How do you grip a surface that is greasy and acidic at once? The site on ThiS, a thiamine biosynthesis protein from Betaproteobacteria, sets small hydrophobic side chains beside glutamates on its strands, then trails off into a glycine-rich tail that offers mostly backbone. A binder has to cover the nonpolar parts without stranding polar groups away from water.

The target sequence: MNITLNGQSKTLQNSDTVGTLIIELGYENKRIAVELNGDIVPKSQHASTAIKEGDTIEIVVAVGGG

The starting design, a 94-residue helical minibinder: GLSKAEQKKIIDAQAKKFAKRIVKQLGEGKFSKAERERLERQFQVYFKYIMHVKLNKEPDDREVIRAFSKELEKRYGSYIAEFRGNPKALLAQQ

A model of the two together, with the target as the first chain:
């Protein structure tokens, strides 16, 4: 399946949710912000949020204190 | 309080303003159009994430959102100021 990740085309082979994508990218131990098609996907929804052909995803490593 | 749709609309608008101001602080003329668009997208996503985390359990008042936006812009702008001489390094870190 093909998506746009951080402005670049990416072919996913083993990922079909935001949660599995995060694992494939090696981000599971980082504080990250995820946006899917313009909407923030909270951490509690990573595993339950499906990715579809042509989706646009932005993943940003969160910096600074909160 | 605000509905979820109203909250999203206000946060999205503030995210766009935040991102443009940060890019100006980094040196707007030092970026191509494509680089500016990428930075603005990243800063919008970061802003939305922080707002979602901070406001998910707090009142969603417009004034609370604006006050937090100003504080976040100030702290984040100071942090990125060290990259003004080499702003492309910031893009590579993402």
């Amino acid at each position: 399946m093909n998506i746009t990740l951080n402005g670049q085309s990416k072919t996913l082979q083993n990922s079909d949710t935001v949660g599995t994508l995060i694992i494939e990218l090696g981000y599971e131990n980082k504080r990250i912000a995820v946006e899917l098609n313009g909407d923030i996907v909270p951490k509690s929804q990573h595993a339950s949020t499906a990715i579809k052909e042509g989706d646009t995803i932005e993943i940003v490593v969160a910096v600074g204190g909160g | 309080g605000l509905s979820k749709a109203e909250q999203k609309k206000i946060i999205d608008a503030q995210a766009k303003k935040f991102a443009k101001r940060i890019v100006k602080q980094l040196g707007e003329g030092k970026f191509s159009k494509a680089e500016r668009e990428r930075l603005e997208r990243q800063f919008q996503v970061y802003f939305k994430y922080i707002m979602h985390v901070k406001l998910n359990k707090e009142p969603d008042d417009r004034e609370v959102i604006r006050a937090f936006s100003k504080e976040l812009e100030k702290r984040y702008g100071s942090y990125i100021a060290e990259f003004r001489g080499n702003p492309k390094a910031l893009l590579a870190q993402q």

Every structure and outcome here is computed, and none is measured.

At the start, the binder's helix 2 lies across the site. Its Q42, V45, Y46, Y49 and H52 cover a patch that includes target A33, I40, P42, V60 and A62, while its R38, R41 and K48 pair with the target's glutamates. Helices 1 and 3 add contacts through binder K8 and Y79. Each trial edits the best design so far and is compared with it.

## Trial 1: K48V

Binder K48, on helix 2, forms a salt bridge with target E35, hydrogen bonds to the backbone of target G38 and rests against target I40. With valine in its place, predicted affinity is much lower. V48 keeps only the I40 contact, and binder V45 loses touch with target A33. A short hydrocarbon cannot replace lysine's charged tip, which probably explains the cost.

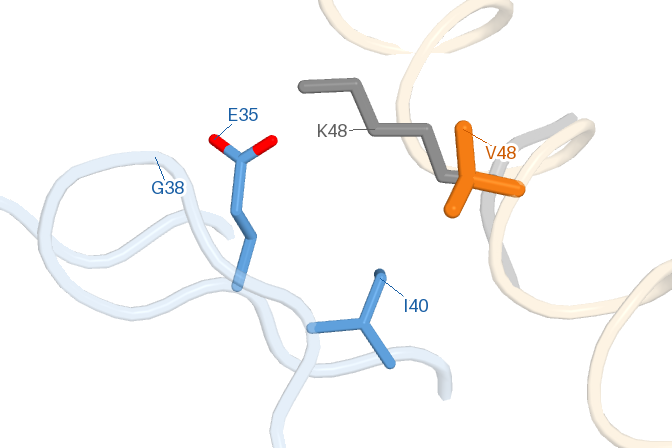
K48V beside target E35, G38 and I40, with the old side chain gray, the new one orange and target residues blue. Dashes in these pictures mark polar contacts in a single prediction; the text counts only contacts that most of the models share.

## Trial 2: K48F

The same lysine, with its links to target E35, G38 and I40, becomes phenylalanine. Predicted affinity falls sharply. The variant cannot be placed reliably on the target, so its contacts are unknown, but a larger nonpolar group seems no substitute for the charge.

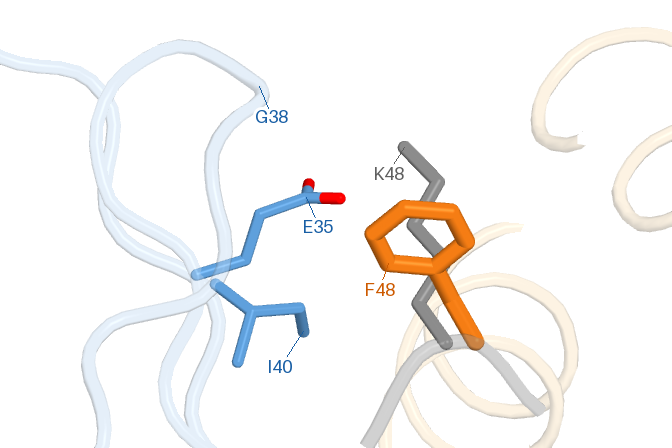
K48F with target E35, G38 and I40.

## Trial 3: I50F

Phenylalanine replaces binder I50, a helix 2 residue that only grazes target R31. Predicted affinity is essentially unchanged, and the edit is not kept. The ring finds no lasting partner, so its extra surface apparently goes unused.

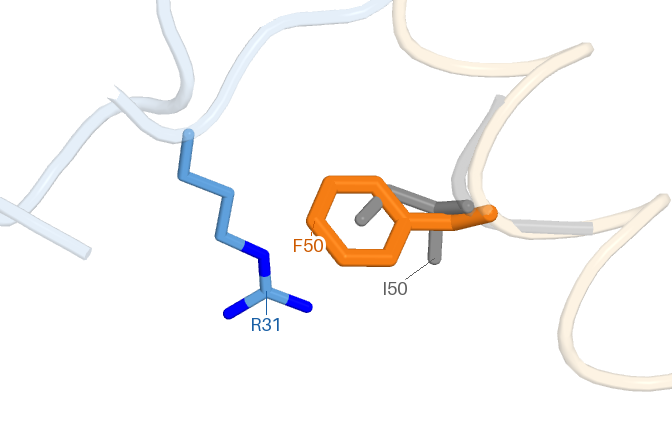
I50F near target R31.

## Trial 4: V45S and Y76R

Binder V45, on helix 2, nestles among target A33, E35, E58 and V60, whereas binder Y76, on helix 3, has no stable contact. Changing them to serine and arginine lowers predicted affinity. S45 hydrogen bonds to target E35 and R76 stays unengaged. The binder also shifts, breaking the hydrogen bond from its R38 to target N6 and the salt bridge from its R41 to target E35. Lost valine packing is a plausible cause, though the edits are not tested separately.

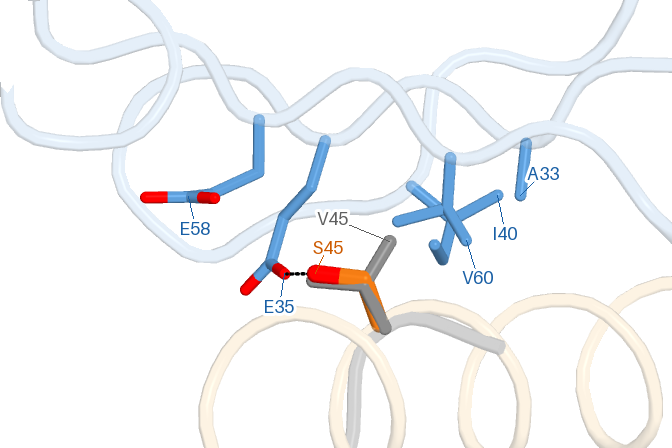
V45S among target A33, E35, I40, E58 and V60.

## Trial 5: Y49V

On helix 2, binder Y49 lies against target A33 and I40. Valine here gives lower predicted affinity. It reaches only I40, and the binder settles differently: its D60, V64 and F68 meet target K43, I32 and V60, while its R38 and R41 lose their polar links to target N6 and E35. The large ring may help set how the helix sits.

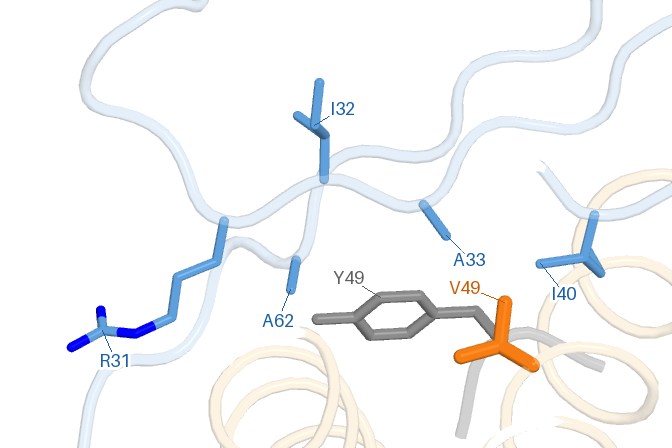
Y49V with target R31, I32, A33, I40 and A62.

## Trial 6: R75E

This edit reverses the charge of binder R75, a helix 3 residue with no persistent target contact. Predicted affinity is higher, and R75E is carried forward. The glutamate has no steady partner either, but binder Y79 now touches target G64, while binder R41 loses its bridge to target E35. These contacts do not clearly explain the gain.

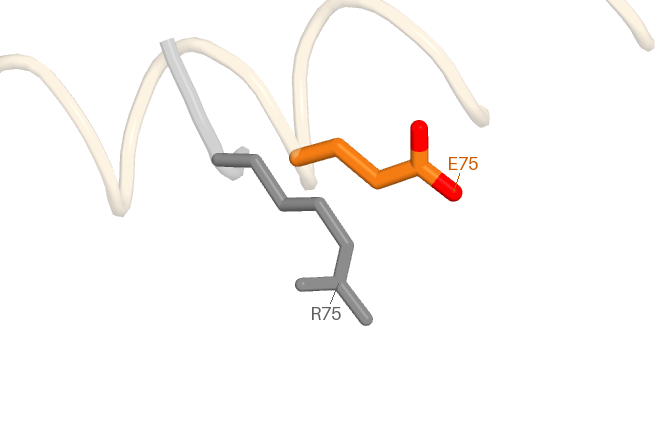
R75E, with no target residue close enough to draw.

## Trial 7: R41N

In the best design so far, binder R41 on helix 2 pairs with target E58. Swapping it for asparagine lowers predicted affinity. N41 only brushes that glutamate, and being short and neutral, it is probably a poor match for the acid.

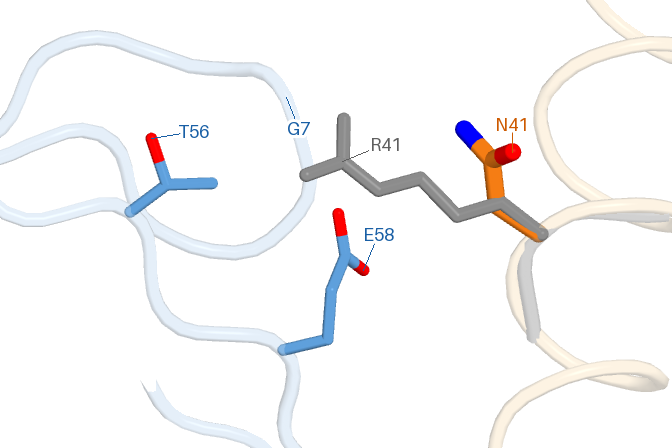
R41N near target G7, T56 and E58.

## Trial 8: K48N and Y76R

Binder K48, which bridges to target E35 and leans on target I40, becomes asparagine. Binder Y76, in faint contact with target V63, becomes arginine. The pair has much lower predicted affinity.

N48 keeps the packing but not the bridge, and R76 holds nothing steadily. In a shifted pose, binder R38 and R41 regain salt bridges, but binder K8 lets go of target G38 and D39, and binder Y79 leaves target G64. The earlier single edits at position 48 make the missing lysine the likelier cause.

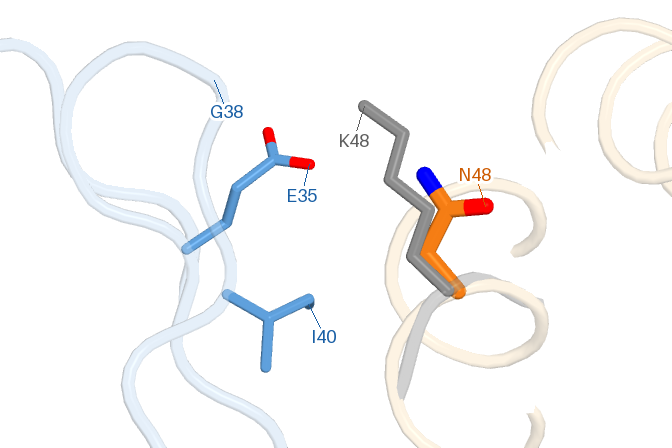
K48N beside target E35, G38 and I40.

## Trial 9: K8R and H52L

From helix 1, binder K8 hydrogen bonds to the backbone of target G38 and pairs with target D39. From helix 2, binder H52 covers target I40 and P42. With arginine and leucine in their places, predicted affinity drops steeply. R8 retains only the salt bridge, and L52 scarcely reaches I40. The binder moves, bringing its Y49 and V53 onto target I40 and P42. Either the lost hydrogen bond or the lost histidine packing could be responsible.

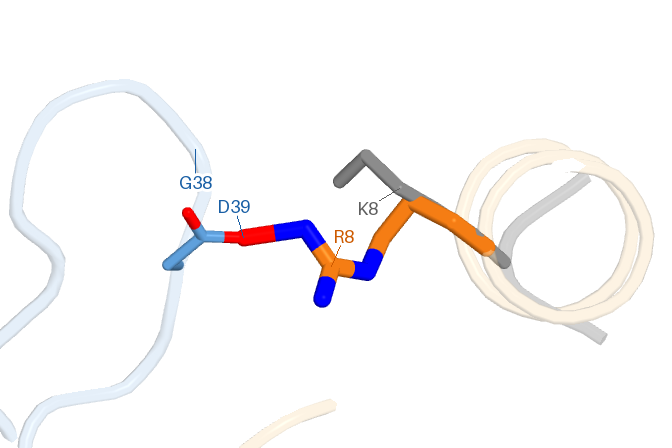
K8R with target G38 and D39.

## Trial 10: K48P

Proline takes the place of binder K48, the partner of target E35 and I40. The result is far lower predicted affinity, with no dependable model of the complex. Proline removes the charge and lacks the backbone NH that a helix uses for hydrogen bonding, so it may also distort helix 2.

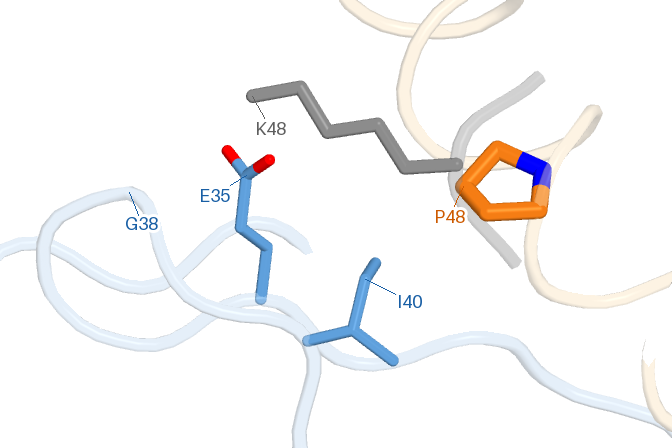
K48P near target E35, G38 and I40.

## Trial 11: H52R

Binder H52, seated on target I40 and P42, becomes arginine. Predicted affinity is lower. Arginine touches the same residues, so the contacts leave the result unexplained. Perhaps a compact ring fits this loop better than a long, flexible chain.

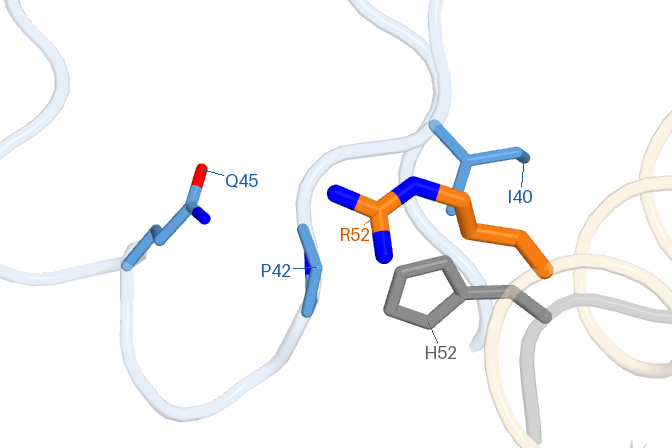
H52R with target I40, P42 and Q45.

## Trial 12: K48E

Glutamate replaces binder K48, reversing the charge next to target E35 and I40. Predicted affinity comes out much lower. E48 still rests on I40, now joined by binder Y49, but an acid faces an acid where the salt bridge used to be. Repulsion probably adds to the loss that all the replacements here share, that of the positive charge.

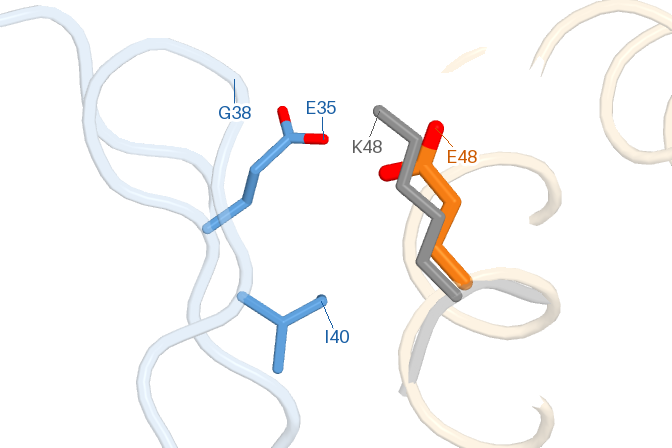
K48E beside target E35, G38 and I40.

## Trial 13: I10L and Y46R

Neither binder I10, on helix 1, nor binder Y46, on helix 2, has a consistent target contact in the best design so far. Changing them to leucine and arginine raises predicted affinity, and both edits are carried forward.

L10 makes no lasting contact, but R46 lies along target V60 and hydrogen bonds to the backbone of target V61. Binder R38 also recovers its packing on target N6 and its bridge to target E58, and binder R41 pairs with target E35 again. Arginine plausibly suits this spot because its stem can cover a valine while its tip reaches backbone, though a contribution from I10L cannot be excluded.

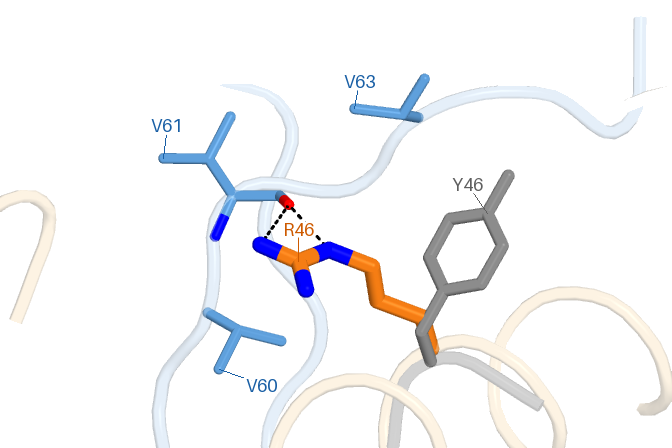
Y46R with target V60, V61 and V63.

## Trial 14: Q25L and Q93L

Two binder glutamines become leucine: Q25 on helix 1, which has no regular target partner, and Q93 on helix 4, whose backbone hydrogen bonds to target Y27. Predicted affinity goes down. L25 remains unengaged, and L93 loses the bond and just skims target V61. Binder Y49 trades target A62 for I40, while binder I50 and K54 come off target G65. A looser hold on Y27 and the tail may account for the decline.

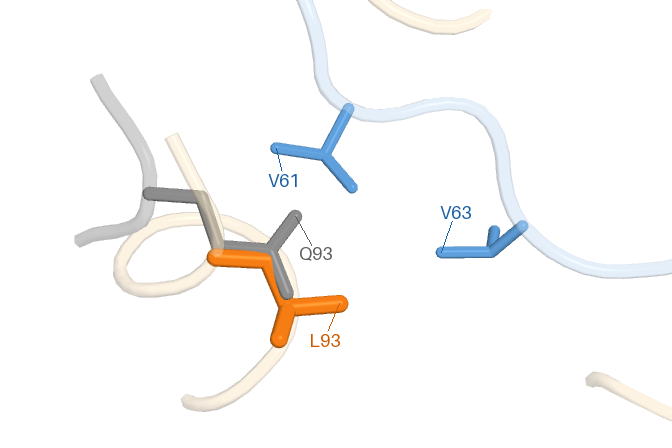
Q93L near target V61 and V63.

## Trial 15: Q42E

Binder Q42, on helix 2, sits against target V60, and glutamate gives it a negative charge with nearly the same shape. Predicted affinity is far lower. The V60 contact survives, but binder R38 loses its hold on target N6 and E58, with binder R41 taking over the bond to the N6 backbone. An added acid near the target's glutamates may upset the surrounding charge pairs.

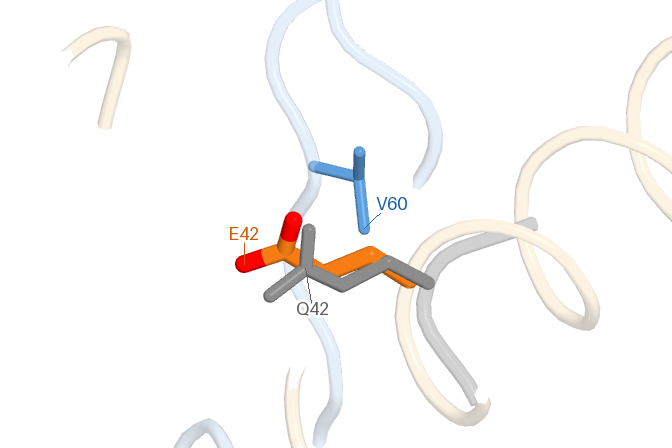
Q42E beside target V60.

## Trial 16: Q93L and Q94N

At the binder's C terminus, Q93 bonds through its backbone to target Y27, and Q94 touches target N6. Leucine and asparagine at these positions give lower predicted affinity. L93 makes only glancing contact with target K30, V61 and V63. N94 picks up the Y27 bond, rests on target V60 and bonds to the backbone of target V61, while binder E75 loses a contact with target G64. Q93L is a suspect, since it also appears in trial 14, but it is never tested alone.

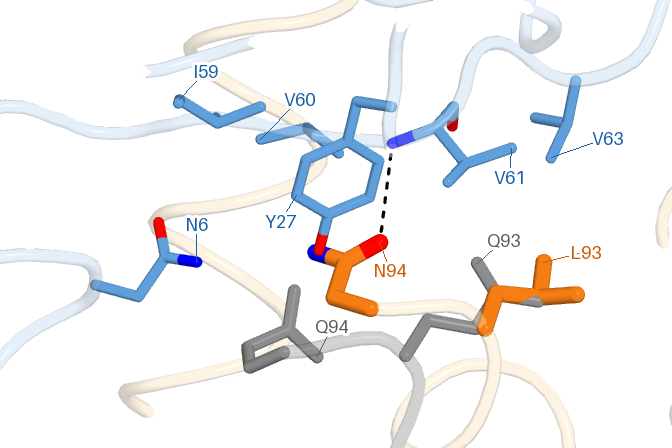
Q93L and Q94N with target N6, Y27, I59, V60, V61 and V63.

## Trial 17: Q44R

Arginine replaces binder Q44, a helix 2 residue without a settled target contact. This lowers predicted affinity. R44 finds no partner, and binder R38 disengages from target N6 and E58, although binder R41 gains a bond to the N6 backbone and binder R46 reaches target V63. The effect looks indirect, perhaps from crowding more positive charge onto the helix.

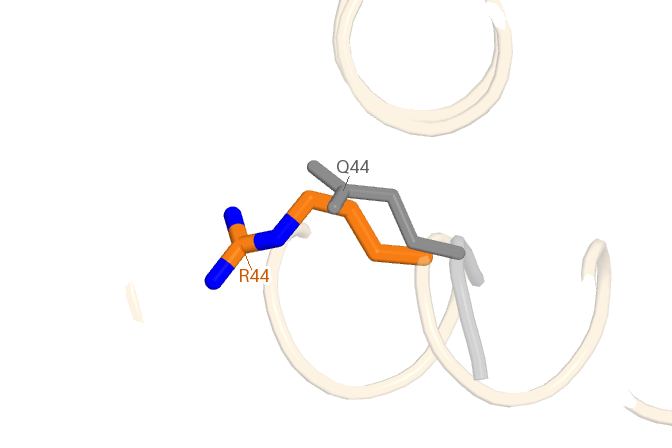
Q44R, with no target residue near enough to show.

## Trial 18: L72V and Y79I

On helix 3, binder L72 lightly touches target G65, and binder Y79 covers target V63 and G64. With the smaller valine and isoleucine, predicted affinity is lower. I79 keeps the tyrosine's partners, but V72 has none. Binder I50 and K54 lose target G65, binder Y49 moves from target A62 to I40, and binder R46 gains target V63. Bulk at one or both edited positions may help hold the tail in place.

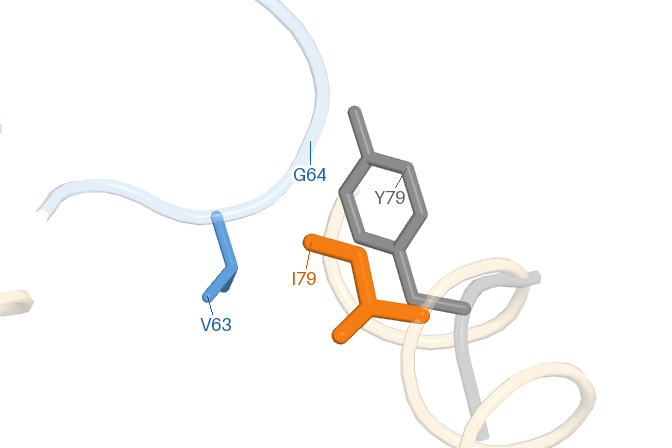
Y79I with target V63 and G64.

## Trial 19: K48Y and Y49I

Binder K48, engaged with target E35, G38 and I40, becomes tyrosine, and its neighbor Y49, on target A33 and A62, becomes isoleucine. Predicted affinity falls a long way. No trustworthy pose emerges, but losing the lysine could be enough, judging by every other replacement there.

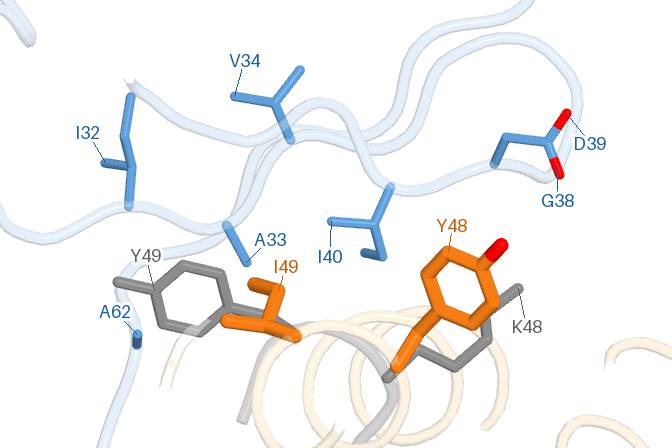
K48Y and Y49I laid onto the earlier design's pose, with target residues including A33, G38, I40 and A62.

## What this target wants

The best design overall carries I10L, Y46R and R75E. Its predicted affinity is much higher than the starting design's, and its interface is modelled with confidence.

The final sequence: GLSKAEQKKLIDAQAKKFAKRIVKQLGEGKFSKAERERLERQFQVRFKYIMHVKLNKEPDDREVIRAFSKELEKEYGSYIAEFRGNPKALLAQQ

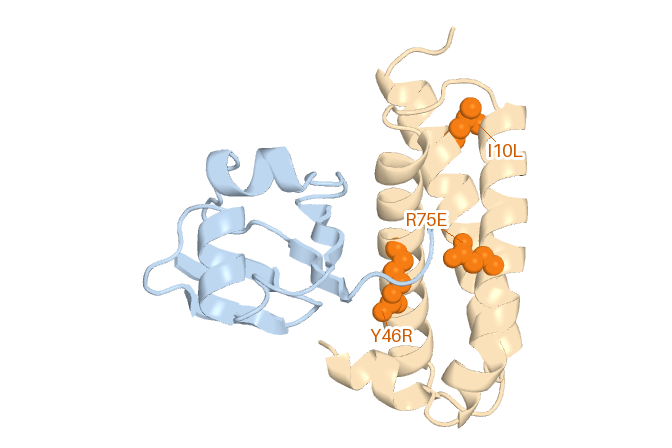
The final complex, with the target pale blue, the binder pale orange and side chains that differ from the start as orange spheres.

The predictions favor a helix that brings positive groups directly to the target's acids. Lysine at binder position 48 is the clearest preference, serving target E35, G38 and I40 at once. Binder R38 and R41 use their long reach to pair with the target's glutamates, and binder K8 meets target D39.

Between these charges, the models favor close packing: valine at binder position 45, neutral glutamine at 42 against target V60, and rings at binder 49 and 52 over target A33, A62, I40 and P42. Toward the tail, the favored design combines packing with hydrogen bonds to target backbone. Binder R46, Y76 and E75 bond to target V61, V63 and G65, respectively, while binder I50, K54 and Y79 lie against the terminal glycines.

The predictions argue against replacing binder K48, putting an acid at binder 42 or 48, or shortening the side chains that span the site. Nor do they reward positive charge everywhere, as arginine at binder 44 and 52 shows. They favor it where it can reach a specific carboxylate or backbone carbonyl.